# Reading a nanobody's interface with CheW

The starting design is a nanobody that sits against strands and a short helical stretch of the chemotaxis protein CheW from Hyphomicrobiales.

Target sequence: MSETAQYLTLGLDGETFGISIRNVREILDMKPISRLPHAPHFLLGMIDVRGSGYPIVDLRLKLDLPSVPATEATRIIILDVPVGNRLVGVGFVADCVFEVTDIDESTVEPVPEVGGRWTSDYISGIGRKGDRFVVLFDLAKLMAHTRLPVATDHGGHAPAAA

Starting nanobody: QVQLVESGGGMVQPGGSLRLSCAASGFTFSDYVMSWVRRAPGKGPEWVSTILPRSSFTSYADSVKGRFTISRDNAKNTLYLQMNSLKPEDTALYYCARVPGDRNYLGGAHWGQGTQVTVSS

The two are predicted to dock like this:
């Protein structure tokens, strides 16, 4: 097979981002989120998915973008995120989810280290599909300094745990 | 050991239909993202379709969108591809692929031997 890899593409503030499909478990419509007191501003709270609790991260707020009200396009993406030596189940809120697409990893360009330390800390590279850019997340870096609640069965196991 | 066995291929005239199946064993099927990939004669691999573990999201290559439907039955450890309105350009060896679900994407995806689909008049 070729050296392409599949990414789930999603929208945030008019930009297209990609998450490796290998980390993605589910895509859900927005649902009520049980707020956590004293959590960082980007951690909206918890949801229950079939008896497992998932912390929900607002990607806009995590990236220092303005918050917006949810729309019919807003989605929660449930995924496994590397945190240390474990995979942790997390939900990301995105403005929308587009599709799964192939990106030729040999053509991925590095992120320039120009003024945007949080951008270079969260991005593995810039991919292309046709004439469009796709900003590829580095999930481990994105969550590297984030403390997630440990009071639920979302834990260090694969989200399915089953 | 991971095993993926495709079936359901054959010869069909343009406009026809086929349903491919992929029997999975040796792993927890319901935990994995699954894909169909095809290889036409003299061409490299082409991604066809992907389905998430709980069937909450499906995606298709533009060349097959509207004509092909991916599905899965996690109770039977089986992945399906319903192919309608088949065209000669759909002629290929079709592979079921397990997308790796762990951290380091090393060694590529697992896939089977493939099932041949031939569309000709």
């Amino acid at each position: 097979m070729s050296e392409t890899a599949q990414y789930l593409t999603l929208g945030l503030d008019g930009e297209t981002f990609g998450i490796s499909i290998r980390n993605v478990r589910e895509i859900l419509d927005m649902k009520p989120i049980s707020r956590l007191p004293h959590a960082p501003h980007f951690l909206l709270g918890m949801i229950d998915v079939r008896g497992s609790g998932y912390p929900i991260v607002d990607l806009r707020l995590k990236l220092d973008l303005p918050s917006v009200p949810a729309t019919e396009a807003t989605r929660i993406i449930i995924l496994d995120v590397p945190v240390g030596n474990r995979l942790v189940g997390v939900g990301f809120v995105a403005d929308c989810v587009f599709e799964v697409t192939d990106i030729d990893e040999s053509t991925v360009e590095p992120v320039p280290e120009v003024g945007g330390r949080w951008t270079s800390d969260y991005i593995s590279g810039i991919g292309r599909k046709g004439d469009r850019f796709v900003v590829l997340f580095d999930l481990a870096k994105l969550m590297a300094h984030t403390r997630l609640p440990v009071a639920t069965d979302h834990g260090g196991h694969a989200p399915a745990a089953a | 050991q991971v095993q993926l066995v495709e079936s359901g291929g054959g010869m069909v005239q343009p406009g026809g239909s086929l349903r491919l199946s992929c029997a999975a064993s040796g792993f927890t099927f319901s935990d994995y993202v699954m894909s169909w990939v095809r290889r036409a004669p003299g061409k490299g691999p082409e991604w066809v379709s992907t389905i998430l573990p709980r069937s909450s999201f499906t995606s298709y290559a533009d060349s097959v969108k509207g004509r092909f439907t991916i599905s899965r039955d996690n109770a039977k450890n089986t992945l399906y591809l319903q192919m309608n309105s088949l065209k000669p350009e759909d002629t290929a060896l079709y592979y079921c692929a397990r997308v790796p679900g762990d951290r380091n994407y090393l060694g590529g995806a697992h896939w089977g031997q493939g099932t041949q689909v031939t569309v000709s008049s």

Numbering runs sequentially along each chain, without an antibody scheme. The binder's CDR2 loop lays Leu52 and Phe57 on a largely hydrophobic patch around target Ile27. Binder Ser35, Trp47 and Thr50 hydrogen-bond to target Gln6, while CDR3 reaches target Arg22.

Every structure here, and every gain, loss or neutral effect, is a computational estimate, not a measurement. Each variant is compared with the reference, the best design so far.

## T50F + F57N + S59K

Problem: Binder Thr50 hydrogen-bonds to target Gln6, Ser59 bonds to the backbone of target Val100, and Phe57 covers the hydrophobic patch. What happens when all three change?

Solution: The predicted effect is strongly negative, and no reliable pose emerges. Crowding at position 50 or lost hydrophobic contact at 57 could contribute, but the substitutions cannot be separated.

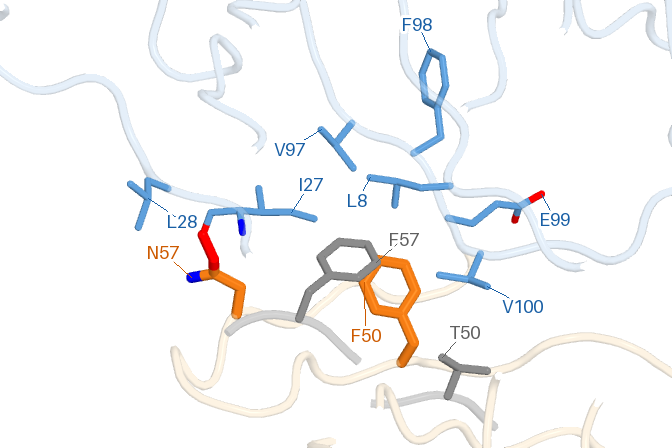
F57N and T50F near target Leu8, Ile27, Val97 and Val100, with old side chains gray, new ones orange and target residues blue. These views use one predicted model apiece and draw its polar contacts as dashes; some don't hold up in repeat predictions, and the text doesn't count them.

## S35Y + T50S + P100Q

Problem: Binder Ser35 and Thr50 hydrogen-bond to target Gln6, and Pro100 grazes target Arg22. How do tyrosine, serine and glutamine fare in their places?

Solution: Predicted affinity decreases sharply. The binder cannot be placed with confidence, so crowding of Gln6 by tyrosine is only a guess.

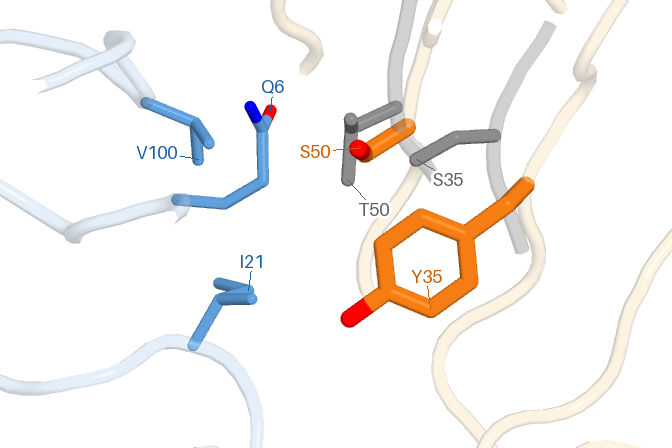
T50S and S35Y beside target Gln6, Ile21 and Val100.

## G107S

Problem: Gly107, in the binder's CDR3, has no lasting target contact. Does a small polar side chain matter here?

Solution: The substitution is predicted to be harmless but no help, and the reference stays. Ser107 finds no steady partner either, and binder Asp102 loses its salt bridge to target Arg22 without evident cost.

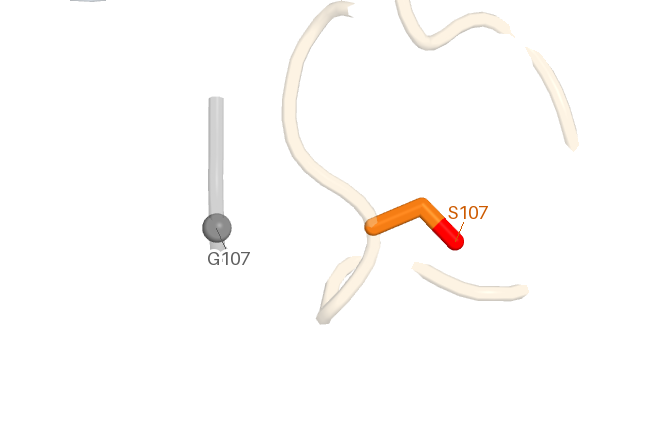
G107S, with the old binder laid onto the new pose and no target residue close enough to draw.

## Y105R

Problem: The binder's CDR3 residue Tyr105 rests against target Arg22. What follows from trading its ring for a positive charge?

Solution: The variant is predicted to bind more tightly and becomes the reference. Arg105 has no stable partner in this pose, so the contacts leave the gain unexplained.

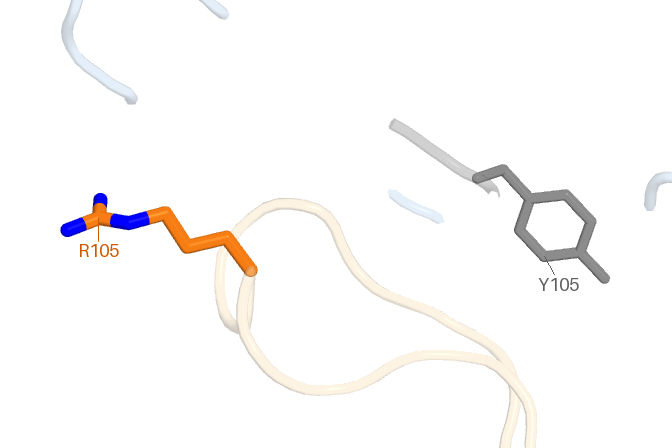
Y105R, with the old binder overlaid on the new pose and no target residue within drawing range.

## G101K + R103S + G107S

Problem: In CDR3, Gly101 brushes target Arg22, Arg103 lies against target Asp80 and the like-charged Arg25, and Gly107 has no steady contact. What does changing them together do?

Solution: Predicted affinity increases, and all three substitutions are carried forward. The pose shifts: Lys101 and Ser103 skim target Arg22, and Ser107 grazes the target's N-terminus. Binder Val99 and Asn104 gain contact with target Arg22 and Ala5, respectively. Relief of repulsion from Arg25 is plausible, though R103S is not tested alone.

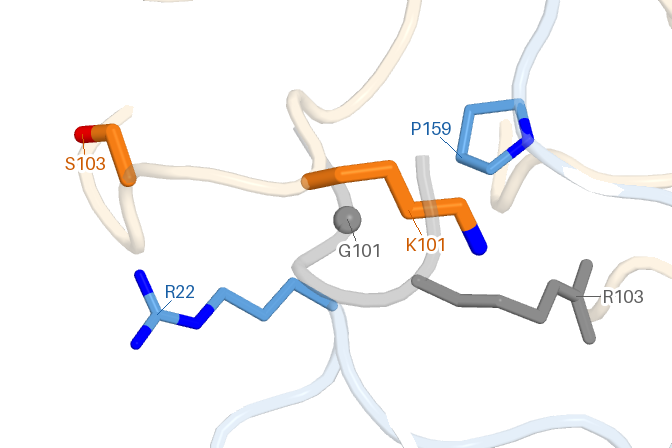
R103S and G101K near target Arg22 and Pro159, with the old binder laid onto the new pose.

## R54Y

Problem: Arg54, in CDR2, touches target Glu26 but also sits near the positive target Arg50. How does a neutral aromatic residue compare?

Solution: Tyrosine is predicted to strengthen binding and is kept. It packs against Arg50, probably replacing repulsion with a favorable contact between ring and cation. The gain comes even though binder Ser35 and Trp47 lose their hydrogen bonds to target Gln6.

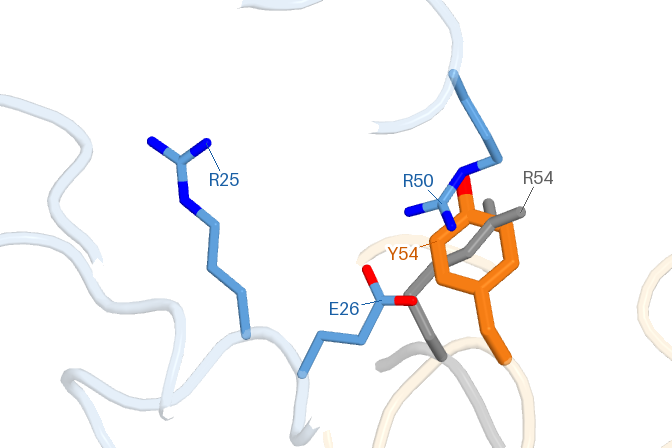
R54Y among target Arg25, Glu26 and Arg50.

## Y54D

Problem: Binder Tyr54 now leans on target Arg50. What if a negatively charged aspartate takes its place?

Solution: This variant is predicted to bind far more weakly, so tyrosine stays. Asp54 ends up against target Glu26 and does not pair with Arg50. With neighbors of both signs, this spot seems to penalize either charge.

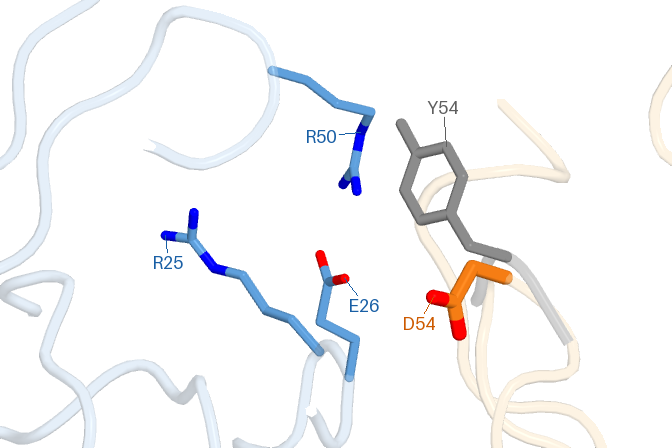
Y54D among target Arg25, Glu26 and Arg50.

## V99G

Problem: Val99, in the binder's CDR3, makes only glancing contact with target Ile21. What does removing its side chain do?

Solution: The predicted effect is negative, and valine remains. Gly99 has no persistent target contact. Valine may fill space or steady the loop in a way that flexible glycine cannot.

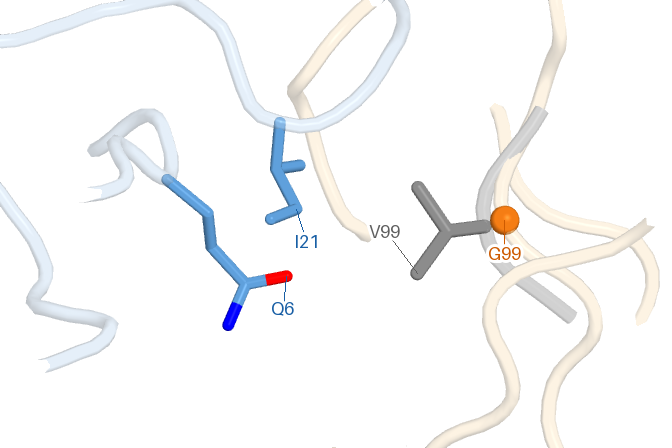
V99G near target Gln6 and Ile21.

## S59G

Problem: Ser59, in CDR2, touches target Glu99 and Val100 and hydrogen-bonds to the latter's backbone. How does glycine fare here?

Solution: Predicted affinity is essentially unchanged, and the reference keeps serine. Gly59 only brushes Val100, while binder Trp47 and Val99 gain contact with target Thr101 and Arg22, respectively. Those gains may offset the loss, or the hydrogen bond may be worth little.

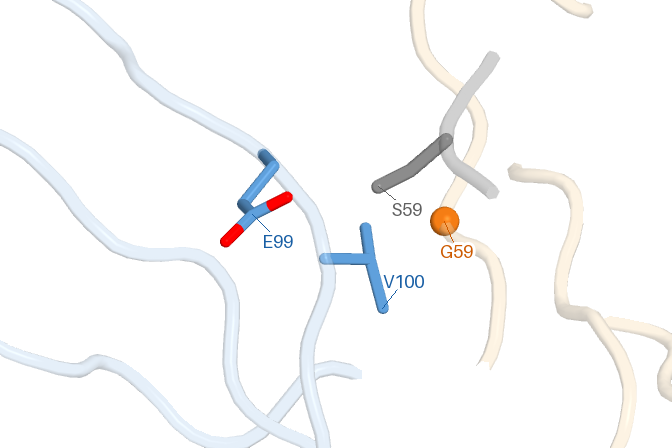
S59G beside target Glu99 and Val100.

## S35G + Y54A + F57Y

Problem: Binder Ser35 lightly touches target Gln6, Tyr54 meets target Arg50, and Phe57 nestles among target Leu8, Ile27, Val97, Glu99 and Val100. What comes of trimming the first two and adding a hydroxyl to the third?

Solution: The combination is predicted to weaken binding and is dropped. Ala54 touches target Glu26 in place of Arg50, and Tyr57 retains only Ile27 and Val100. Binder Trp47 and Thr50 also lose their packing against Val100. Poorer packing is a likely cause, with no single substitution isolated.

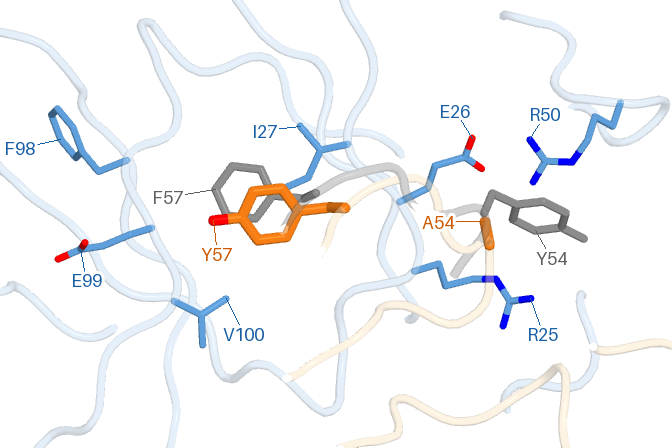
F57Y and Y54A with target Glu26, Ile27, Arg50 and Val100.

## S35N

Problem: Ser35, in CDR1, only just reaches target Gln6. What does the longer asparagine do?

Solution: It is predicted to be helpful and joins the reference. Asn35 hydrogen-bonds to Gln6, which may explain the gain in this setting, although binder Arg105 gives up a salt bridge it has by now formed with target Glu3.

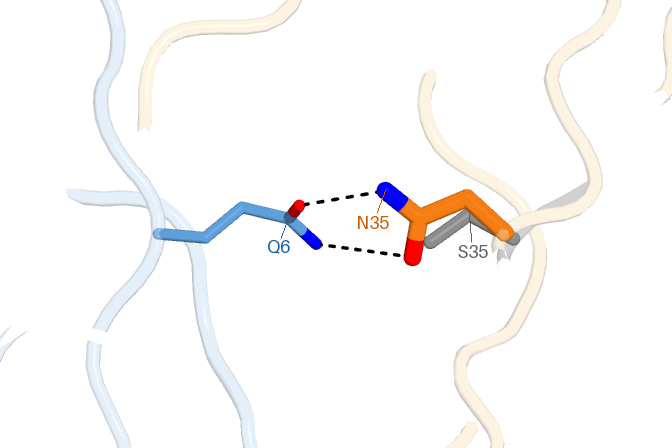
S35N beside target Gln6.

## N35S + Y54N + L106I

Problem: Binder Asn35 bonds to target Gln6, Tyr54 contacts target Glu26 and Arg50, and Leu106 skims target Ser2, Thr4 and Gln6. How do two smaller polar residues and a leucine isomer compare?

Solution: Predicted affinity decreases steeply, and the reference stands. Yet Ser35 still bonds to Gln6, Asn54 bonds to Glu26, and Ile106 pairs backbone to backbone with Thr4. Losing the ring against Arg50 may outweigh these hydrogen bonds, though the other substitutions could contribute.

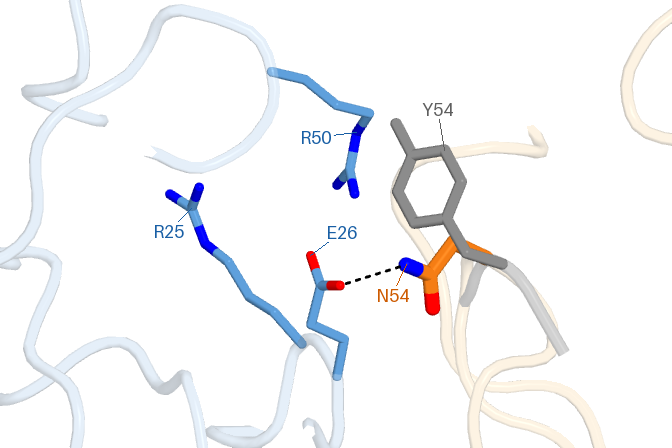
Y54N among target Arg25, Glu26 and Arg50.

## L52Q

Problem: Leu52, in CDR2, lies against target Val24 and Ile27. What happens with a polar side chain of similar size?

Solution: Glutamine is predicted to be very harmful and is not kept. It makes only faint contact with target Ile21, Val24 and Val100, suggesting that an amide is a poor match for this nonpolar surface.

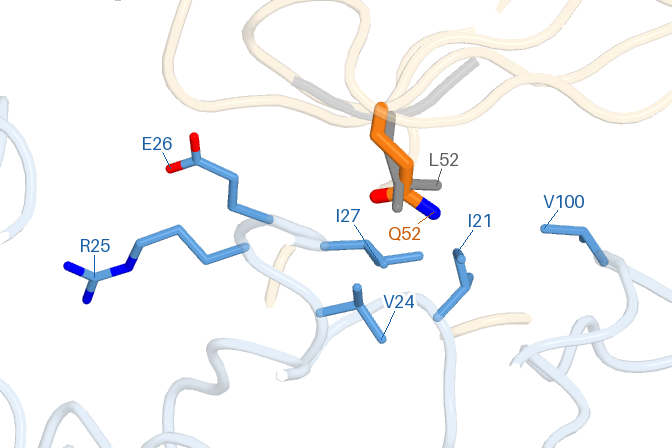
L52Q near target Ile21, Val24, Ile27 and Val100.

## N35S + K101Y + A109L

Problem: Binder Asn35 bonds to target Gln6, Lys101 grazes target Arg22, and Ala109 has no steady partner. What results from restoring serine while placing tyrosine and leucine in CDR3?

Solution: The predicted effect is positive, and this variant becomes the reference. Tyr101 packs against target Arg25 and Leu87, Leu109 brushes Gln6, and both Ser35 and binder Trp47 hydrogen-bond to Gln6. Replacing a positive charge with a ring near the target's arginines may help, but credit belongs to the set.

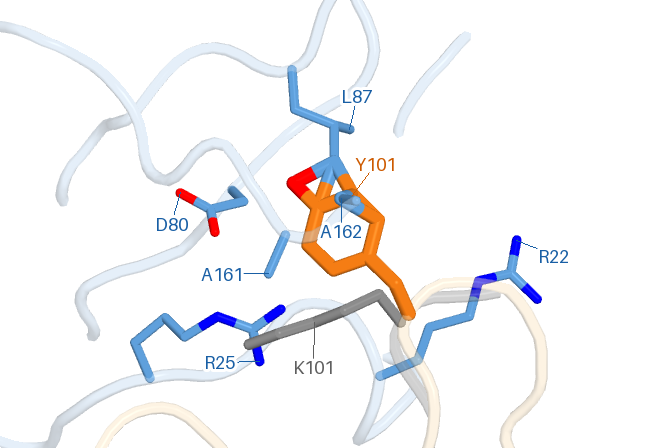
K101Y with target Arg22, Arg25, Asp80 and Leu87.

## V33M + L52V + R105E

Problem: Binder Val33 skims target Ile21, Val24 and Arg25, and Leu52 contacts target Val24, Glu26 and Ile27. Binder Arg105 now touches target Glu3 and forms a salt bridge with target Glu105. What if the first grows, the second shrinks and the third reverses charge?

Solution: Together they are predicted to weaken binding greatly, and none is kept. In a shifted pose, Met33 rests on Val24 and Arg25, Val52 retains only Ile27, and the binder's new glutamate has no steady contact. Reduced packing at 52 and the lost salt bridge are both plausible causes.

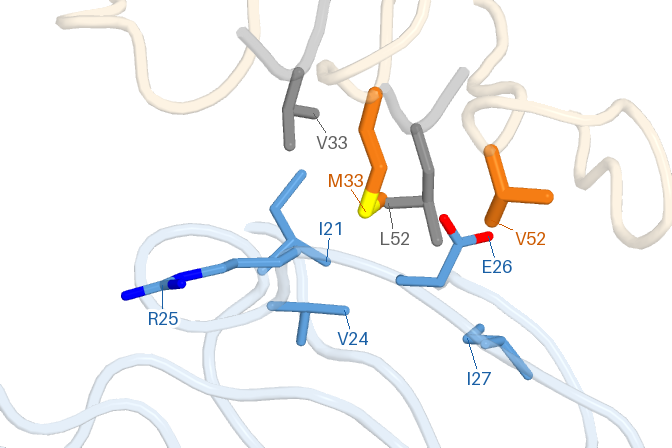
L52V and V33M near target Ile21, Val24, Arg25 and Ile27.

## T50W + Y54Q + L106Y

Problem: Binder Thr50 bonds to target Gln6 and touches target Val100, Tyr54 rests on target Arg50, and Leu106 pairs with the backbone of target Thr4. How do tryptophan, glutamine and tyrosine fare?

Solution: The variant is predicted to bind much more weakly and is set aside. There is no trustworthy pose to interpret, though tryptophan may be too large for threonine's space.

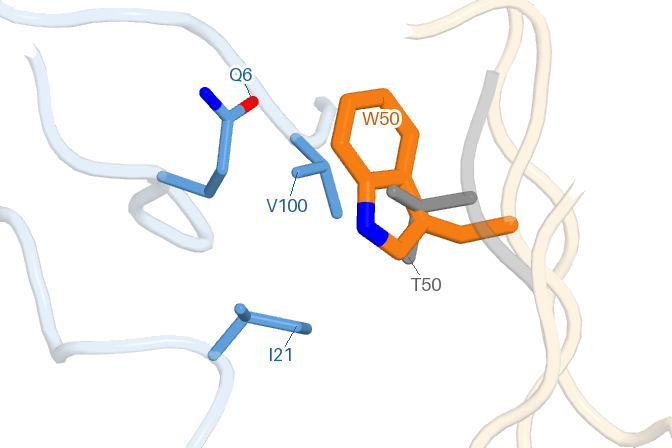
T50W beside target Gln6, Ile21 and Val100.

## V99S

Problem: Binder Val99 packs against target Arg22 in this reference. What does a small polar replacement do?

Solution: Predicted affinity decreases greatly, so valine stays. Ser99 holds no steady contact, and binder Ser35 and Trp47 lose their bonds to target Gln6, despite new CDR3 contacts elsewhere. As with V99G, the result suggests that valine's nonpolar bulk supports the surrounding interface.

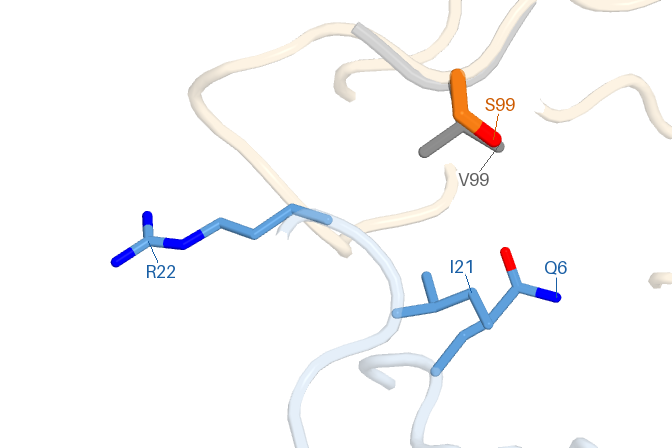
V99S near target Gln6, Ile21 and Arg22.

## What CheW wants from a binder

The best design overall carries R54Y + G101Y + R103S + Y105R + G107S + A109L and is predicted to bind far more tightly than the start.

Its sequence: QVQLVESGGGMVQPGGSLRLSCAASGFTFSDYVMSWVRRAPGKGPEWVSTILPYSSFTSYADSVKGRFTISRDNAKNTLYLQMNSLKPEDTALYYCARVPYDSNRLSGLHWGQGTQVTVSS

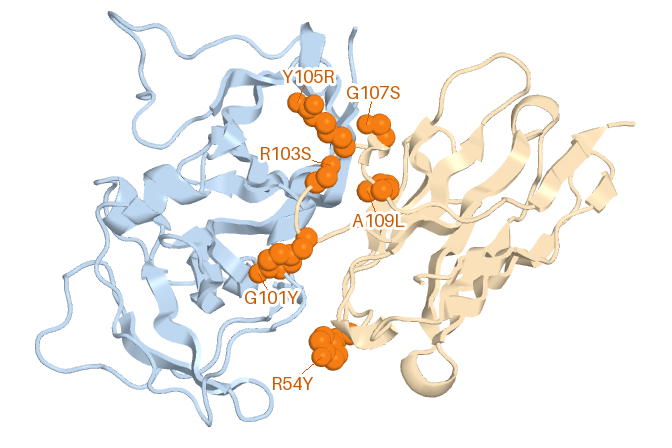
The whole final complex, with the target pale blue, the binder pale orange and side chains that differ from the start as orange spheres.

The predictions favor hydrophobic side chains at binder positions 52 and 57, where leucine and phenylalanine cover the patch around target Ile27. They favor compact polar residues at 35 and 50, which join Trp47 in hydrogen-bonding to target Gln6. Near the target's arginines, neutral rings appear to suit: binder Tyr54 meets Arg50, and Tyr101 meets Arg25, although only the former is tested alone.

In CDR3, the favored design keeps nonpolar Val99, pairs the backbones of Asn104 and Leu106 with target Gln6 and Thr4, and bonds Ser107 to target Glu3. Binder Lys65 and Arg105 form salt bridges with target Glu99 and Glu105, respectively. The side chain of binder Ser59 seems dispensable.

The predictions argue against a charge at binder position 54, a polar residue at 52, and glycine or serine at 99. Bulky aromatics at 35 or 50 also look unwise, though that evidence comes only from combined substitutions.